The target was an Hpt domain-containing protein from Roseobacteraceae, possibly a single domain of it: MINWDRVTELREEIGPEDFAEVVEIFLEEVEQVTSRLETAPSMASLGADLHFLKGGALNLGFNAFSTLCQAGETSCAEGTPESVDIARILQAYAESKAEFQAQLNA

The starting design was a 65-residue minibinder: SEEEEREELIKEIEELFKELEKTASPKTKKAIKVLFEFYEWNKDNIQALKLVKRILEYFAEKQKQ

Modelled complex:
């Protein structure tokens, strides 16, 4: 689900005092996109949205979520945006975020 | 237009990177390097540029403390 080695590397590179705030900003921006996908998905923008989510997810080590975003982006590039399993993508994000926050708060 | 918004974001982001390169602590410069790599790979995406700008603004504001 999460690449914890990547999370640890990122925390060390940013510094623990700034890491929490940077993550908060990151998740807020990601959630602007996931919220739109949940409430008002647009087939015209779906590919760009998934491209953003994939890149963001890789940086936080959300590997499972990133893999689903990549698959969806590929479907959009192939002209089949309607085949993207948006619900599964949103579920993977929610599961990844919950696991991530549980470990940070523990 | 979207192209004009992207160009303006890039300009703002590069100004923030320049300012932080001059004033940031060595620790903050490491964090900025990570962000710069993300920025370079994602310049074509408006949402990614907005994210980069917000993180840079966080570091710039922190230095005023």
């Amino acid at each position: 689900m999460i690449n914890w080695d990547r999370v640890t590397e990122l925390r060390e590179e940013i510094g623990p005092e700034d890491f929490a705030e940077v993550v908060e900003i990151f998740l807020e921006e990601v959630e602007q996109v996931t919220s739109r996908l949940e409430t008002a998905p647009s087939m015209a923008s779906l590919g760009a949205d998934l491209h953003f989510l994939k890149g963001g997810a890789l940086n936080l080590g959300f590997n499972a979520f990133s893999t689903l975003c990549q698959a969806g982006e590929t479907s959009c590039a192939e002209g089949t945006p309607e085949s993207v399993d948006i619900a599964r993508i949103l579920q993977a994000y929610a599961e990844s975020k919950a696991e991530f926050q549980a470990q940070l708060n523990a | 237009s979207e192209e004009e918004e992207r160009e303006e974001l890039i300009k703002e982001i590069e100004e923030l990177f320049k300012e932080l390169e001059k004033t940031a602590s060595p620790k903050t410069k490491k964090a900025i390097k990570v962000l710069f790599e993300f920025y370079e790979w994602n310049k074509d995406n408006i949402q990614a540029l907005k994210l980069v700008k917000r993180i840079l603004e966080y570091f710039a504001e922190k230095q005023k403390q």

The site lay on the target's helices, where hydrophobic Val22, Ile25, Phe26 and Phe52 were accompanied by acidic Glu17, Asp18, Glu28 and Glu29. The binder met it mainly through helix 3, with Leu51, Ile55, Tyr58 and Phe59 providing packing and Arg54 and Lys62 forming salt bridges. Binder helix 2 lay alongside target Glu13 and Ile14.

Every structure, and every gain, loss or tie, was a computational estimate rather than a measurement. Each variant carried mutations in the binder and was compared with the incumbent, the best design up to that point.

## Variant 1: K30R

K30R left computed binding about the same. On binder helix 2, lysine had only grazed target Glu12 and Glu13, and arginine likewise only grazed Glu13. The mutation kept a long, positive side chain at a marginal contact.

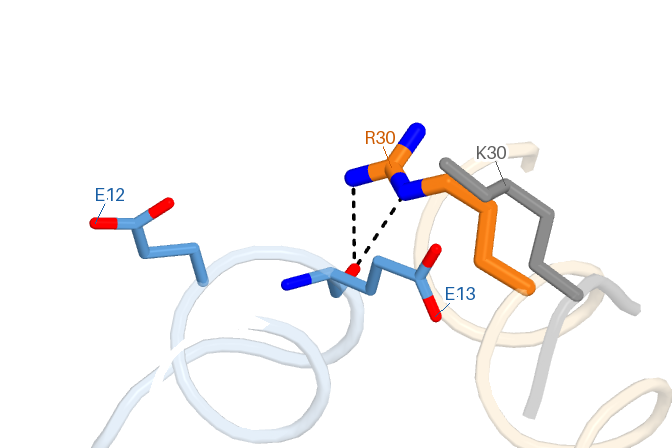
K30R near target Glu12 and Glu13, with the old side chain gray, the new one orange and target residues blue. Here and below, any dashes link polar atoms that lie close in one sampled model; the discussion ignores those that don't recur across predictions.

## Variant 2: Q47K and K62R

With Q47K and K62R, both on helix 3, computed binding went down. Binder Lys47 kept the glutamine's packing against target Val33 and Phe52, but traded a hydrogen bond to Glu29 for a salt bridge to Asp49 and came close to positively charged Arg36. Binder Arg62 preserved the bridges to target Glu17 and Asp18. Repulsion at position 47 was a plausible cause, although the mutations were not separated.

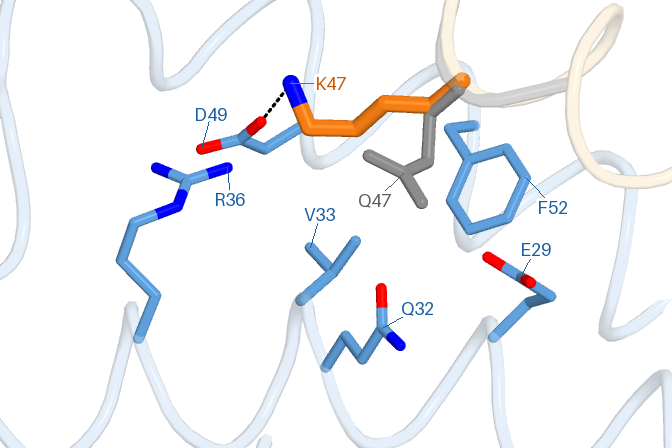
Q47K among target Glu29, Val33, Arg36, Asp49 and Phe52.

## Variant 3: K27V and Y58N

K27V and Y58N made the design far less likely to bind, by the model. Binder Lys27 had formed a salt bridge with target Glu17, while binder Tyr58 had hydrogen-bonded to target Asp18 and rested against Glu21 and Ile25. The variant could not be placed reliably, so its contacts were unknown. Losing the charge, the broad aromatic ring or both may have been responsible.

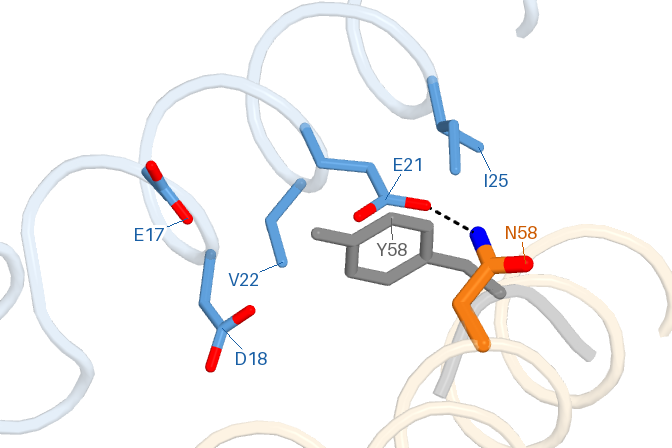
Y58N with target Asp18, Glu21, Val22 and Ile25.

## Variant 4: V34A and A48M

Pairing V34A with A48M made little difference to computed binding. The smaller binder Ala34 nearly lost touch with target Glu13, whereas binder Met48 kept the alanine's contact with target Phe52 and extended to Gly55. Binder Ala31 and Ile55 also lost their contacts with target Ile14 and Ile25, respectively. Gains and losses may have cancelled.

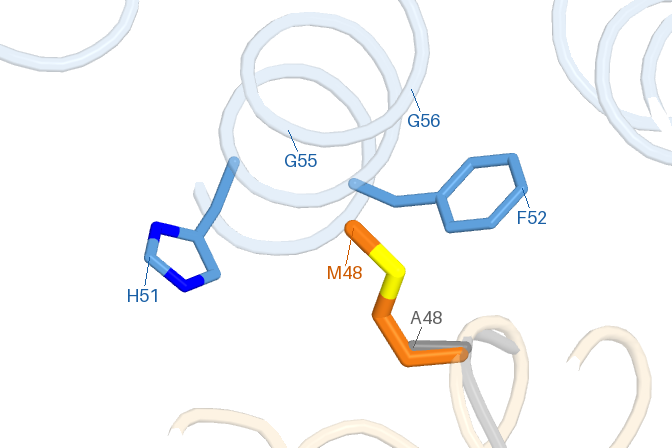
A48M beside target His51, Phe52, Gly55 and Gly56.

## Variant 5: A48K and I55W

After A48K and I55W, computed binding fell steeply. Binder Ala48 had sat against target Phe52, and binder Ile55 against target Val22 and Ile25. No dependable arrangement emerged for the variant. A charge beside the phenylalanine could have been costly, and tryptophan may have been too bulky for the space isoleucine filled.

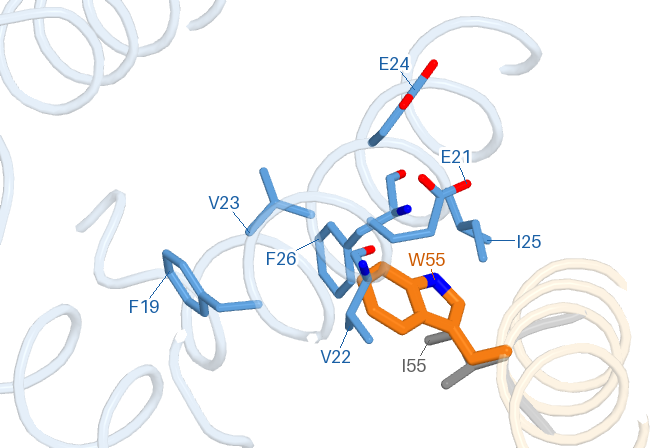
I55W, laid onto the earlier design's pose, near target Val22, Ile25 and Phe26.

## Variant 6: N45L and F59W

The variant carrying N45L and F59W was about as likely to bind as the incumbent, by the model. In the binder's loop, position 45 exchanged a hydrogen bond to the backbone of target Ala48 for packing against His51 and Phe52. On helix 3 the exchange ran the other way: binder Phe59 had lain against target Asp18 and Val22, while tryptophan hydrogen-bonded to Asp18.

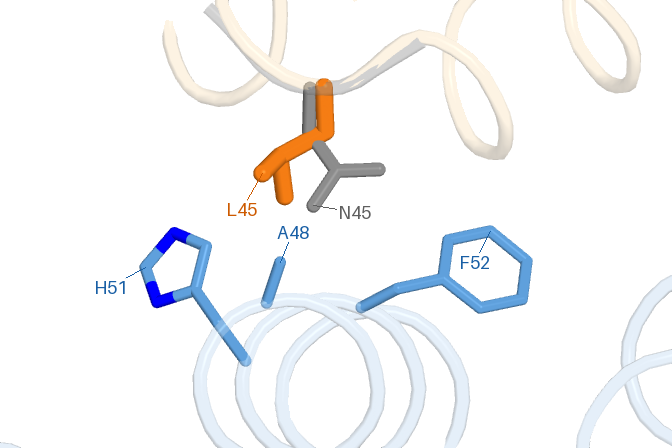
N45L next to target Ala48, His51 and Phe52.

## Variant 7: A31L and N45G

With A31L and N45G, computed binding held roughly steady. Binder Leu31 reached target Leu10 as well as Ile14, which alanine already touched. Binder Gly45 gave up the loop's hydrogen bond, and binder Tyr58 lost contact with target Ile25. The added hydrophobic contact may have offset these losses, or none may have mattered much.

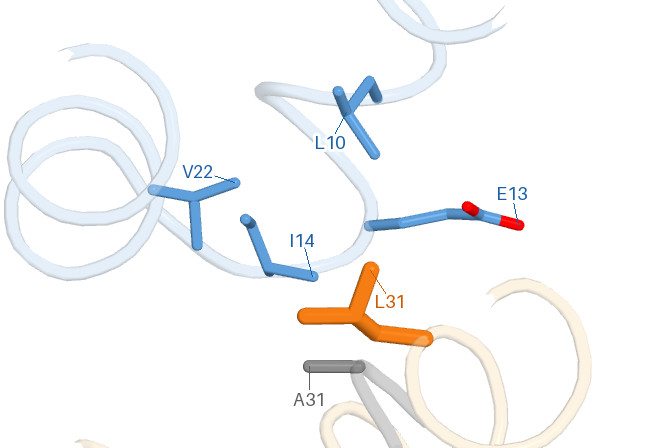
A31L with target Leu10, Glu13, Ile14 and Val22.

## Variant 8: F38I

F38I had no clear effect on computed binding. On binder helix 2, phenylalanine had skimmed target Gly55, Gly56 and Asn59, and the smaller, branched isoleucine settled against Asn59. The aromatic ring therefore appeared dispensable.

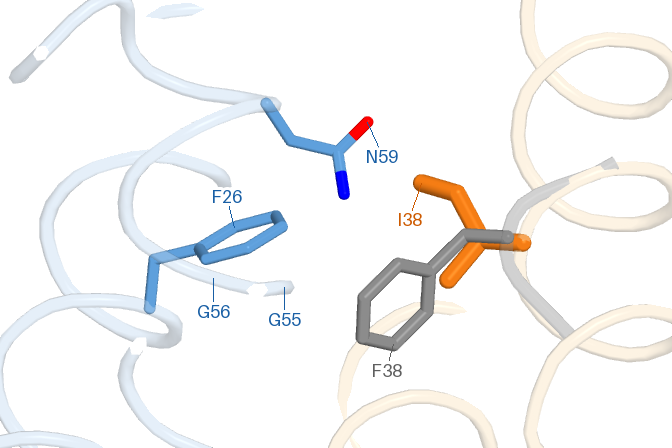
F38I near target Phe26, Gly55, Gly56 and Asn59.

## Variant 9: L51M and K62A

L51M and K62A together left computed binding essentially unchanged. Binder Met51 retained the leucine's contacts with target Phe26, Glu29 and Phe52, though not Ile25, and seemed an adequate hydrophobic substitute. Binder Ala62 lost the salt bridges to target Glu17 and Asp18. Such bridges often contribute little when water competes for the charges, which may have applied here.

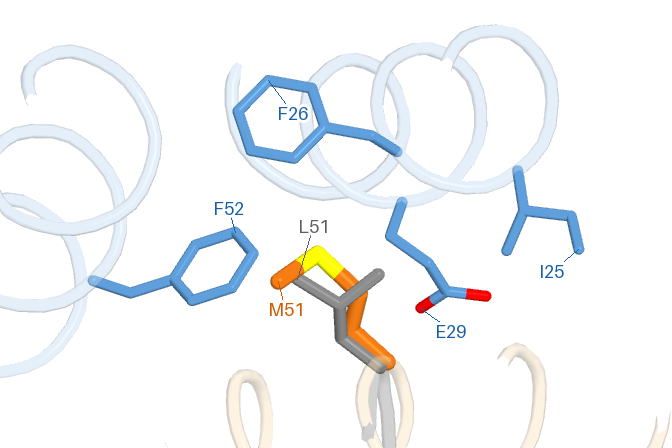
L51M among target Ile25, Phe26, Glu29 and Phe52.

## Variant 10: N45W and Y58R

N45W combined with Y58R lowered computed binding. Binder Asn45 had hydrogen-bonded to the backbone of target Ala48, and binder Tyr58 had engaged target Asp18, Glu21 and Ile25. The new complex was too uncertain to show what replaced these contacts. Arginine's charge might suit the acidic neighbours without replacing the ring's packing, but the bulky loop tryptophan could also have been at fault.

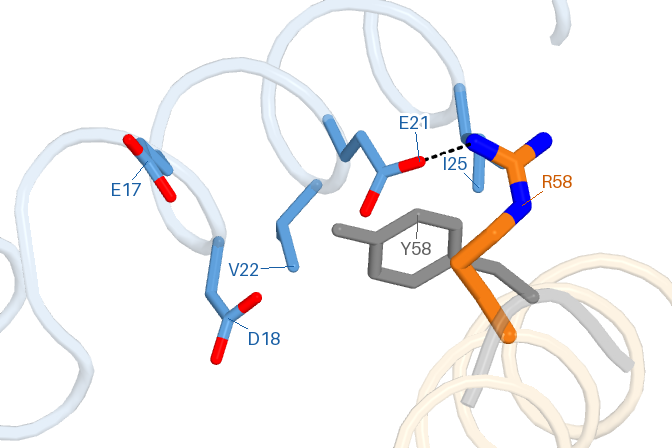
Y58R with target Glu17, Asp18, Glu21 and Ile25.

## Variant 11: K30Q and F38M

With K30Q and F38M, computed binding went up, and this variant replaced the starting design as the incumbent. Binder Gln30 rested against target Glu13, which lysine had only brushed. Binder Met38 reached target Phe26, where phenylalanine had made only glancing contacts around target Gly55. A backbone hydrogen bond also formed between binder Ala31 and target Glu13. Flexible methionine may have fitted the hydrophobic patch better than phenylalanine or isoleucine, although neither mutation was tested alone.

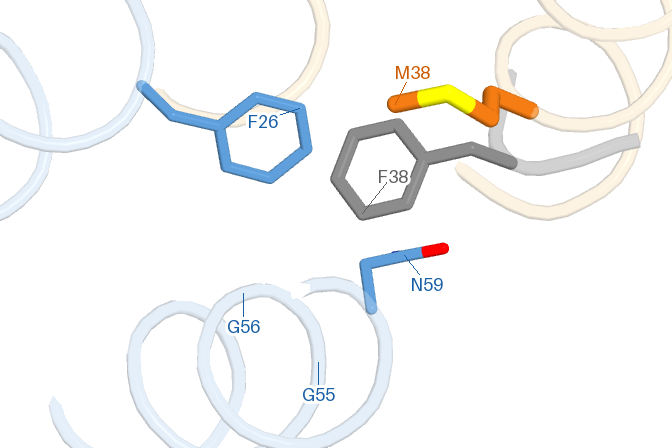
F38M near target Phe26, Gly55, Gly56 and Asn59.

## Variant 12: V34Y and Q47I

Adding V34Y and Q47I made the design less likely to bind, by the model. Binder Val34 had touched target Glu13; tyrosine added packing with Leu10 and Ile14 and hydrogen bonds to Arg6 and Asn59. Binder Ile47 met target Val33 and Phe52 just as glutamine had in the incumbent, while binder Tyr58 lost its contact with target Val22. The richer contacts at position 34 did not explain the decline.

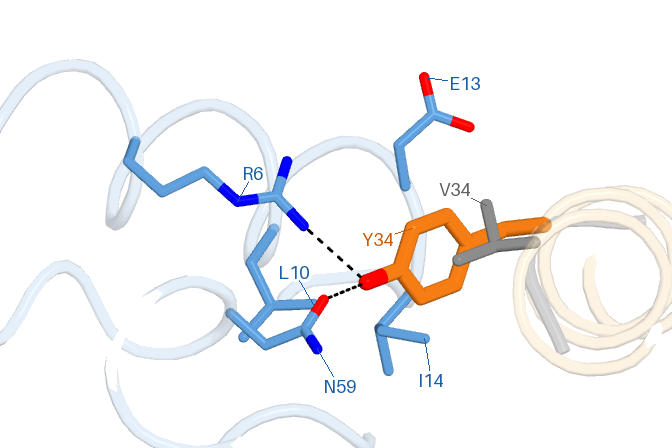
V34Y among target Arg6, Leu10, Glu13, Ile14 and Asn59.

## Variant 13: K27E

K27E scarcely moved computed binding. In the incumbent, binder Lys27 was only just in reach of target Glu17, and glutamate made no lasting contact. Tolerance of a charge reversal suggested that this helix 2 position contributed little in this background.

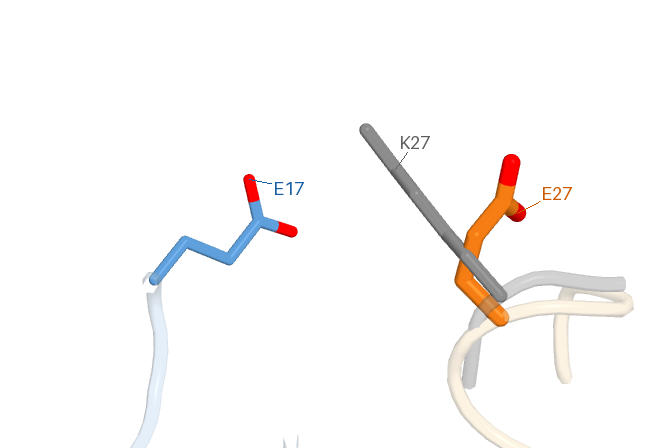
K27E with target Glu17.

## Variant 14: A31R and Y58H

A31R and Y58H sent computed binding down. Binder Arg31 formed a salt bridge with target Asp18, in place of the alanine's contact with Ile14 and backbone bond to Glu13. Binder His58 hydrogen-bonded to target Glu21 and touched Ile25, but lost the tyrosine's hold on Asp18 and Val22. Farther away, binder Gln47 and Ala48 parted from target Val33 and Phe52, respectively. New polar contacts apparently did not make up for lost packing.

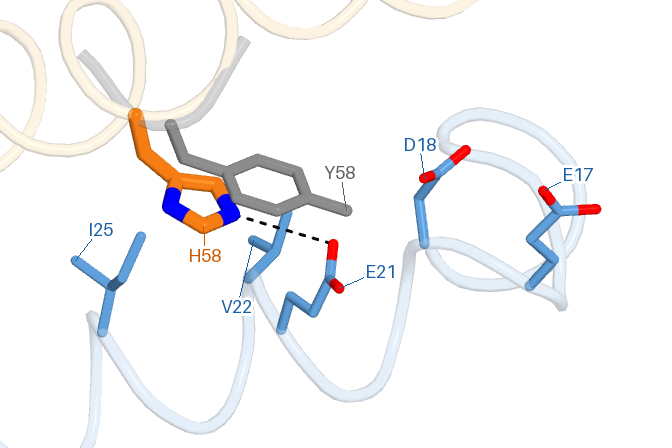
Y58H beside target Asp18, Glu21, Val22 and Ile25.

## Variant 15: M38L and L51Y

The M38L and L51Y variant was less likely to bind, by the model. Binder Leu38 contacted target Asn59 instead of Phe26. Binder Tyr51 gained a hydrogen bond to target Asn59 and kept most of the leucine's contacts, but lost Ile25. Binder Ile55 also left target Phe26, and the backbone bond from binder Ala31 disappeared. Together, the mutations may have disturbed the fit around the hydrophobic centre.

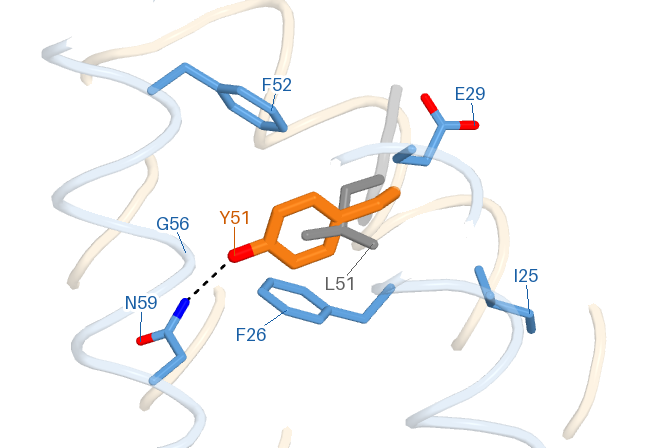
L51Y with target Ile25, Phe26, Glu29, Phe52 and Asn59.

## Variant 16: L35A and E40N

L35A and E40N raised computed binding, and both joined K30Q and F38M in the incumbent. Neither helix 2 position touched the target consistently, before or after. Binder Val34 shifted from target Glu13 to Leu10, binder Ala31 lost its backbone bond, and binder Ile55 lost target Ile25. These contacts offered no clear explanation, though a change in how helix 2 sat was possible.

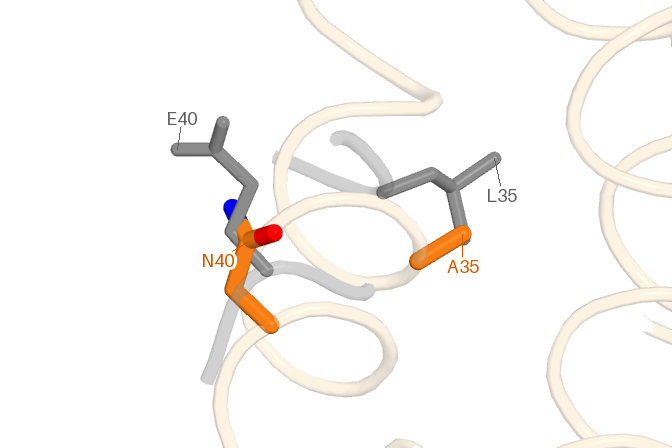
L35A and E40N, with no target residue close enough to be drawn.

## Variant 17: A48M

A48M alone made the design more likely to bind, by the model, and was kept. Like alanine, binder Met48 lay against target Phe52, and binder Met38 gained a contact with target Asn59. The longer side chain may have covered the aromatic ring more fully. The same mutation had brought no net gain in variant 4, so either V34A had masked its benefit or the benefit depended on the mutations adopted since.

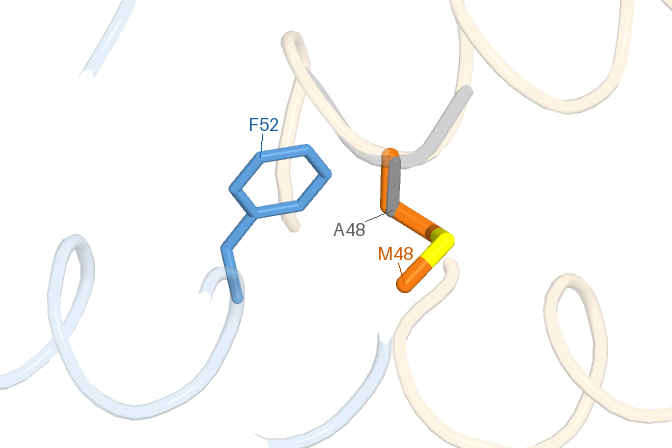
A48M beside target Phe52.

## What the target wanted

Variant 17 was the best design overall. It carried K30Q, L35A, F38M, E40N and A48M, had a confidently predicted interface, and was far more likely to bind than the start, by the model.

Final sequence: SEEEEREELIKEIEELFKELEKTASPKTKQAIKVAFEMYNWNKDNIQMLKLVKRILEYFAEKQKQ

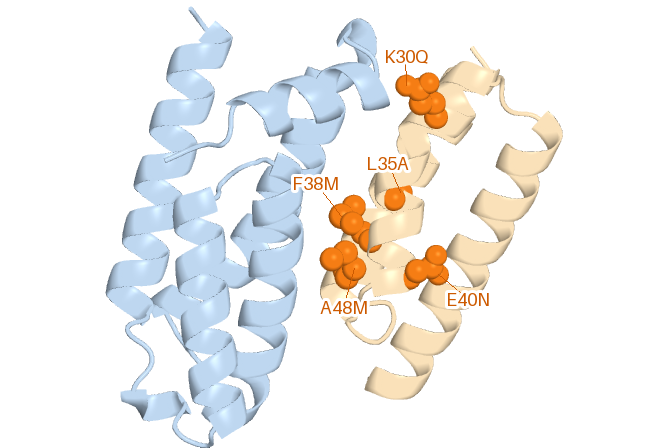
The final complex, with the target pale blue, the binder pale orange and side chains that differ from the start as orange spheres.

The predictions favored a hydrophobic face on binder helix 3, with Met48, Leu51, Ile55 and Phe59 covering target Val22, Ile25, Phe26 and Phe52. Binder Tyr58 supplied both a ring and a hydrogen bond to target Asp18, and every variant replacing it fared worse, though always alongside another mutation. Binder Gln47 and Arg54 provided polar partners for target Glu29, with Arg54 never varied.

On binder helix 2, the favored combination was neutral Gln30, small Ala35, Asn40 and a flexible Met38 reaching target Phe26. Binder Trp41, also never varied, lay against target His51, Lys54 and Gly55. The positive charges at binder positions 27 and 62 appeared optional.

On the evidence of paired mutations, the predictions argued against lysine at binder positions 47 and 48, arginine at 31, and large aromatics at 34, 51 and 55. They favored keeping Tyr58 and fitting flexible, nonpolar side chains against the target's phenylalanines, while extra hydrogen bonds or salt bridges gave no assurance of better computed binding.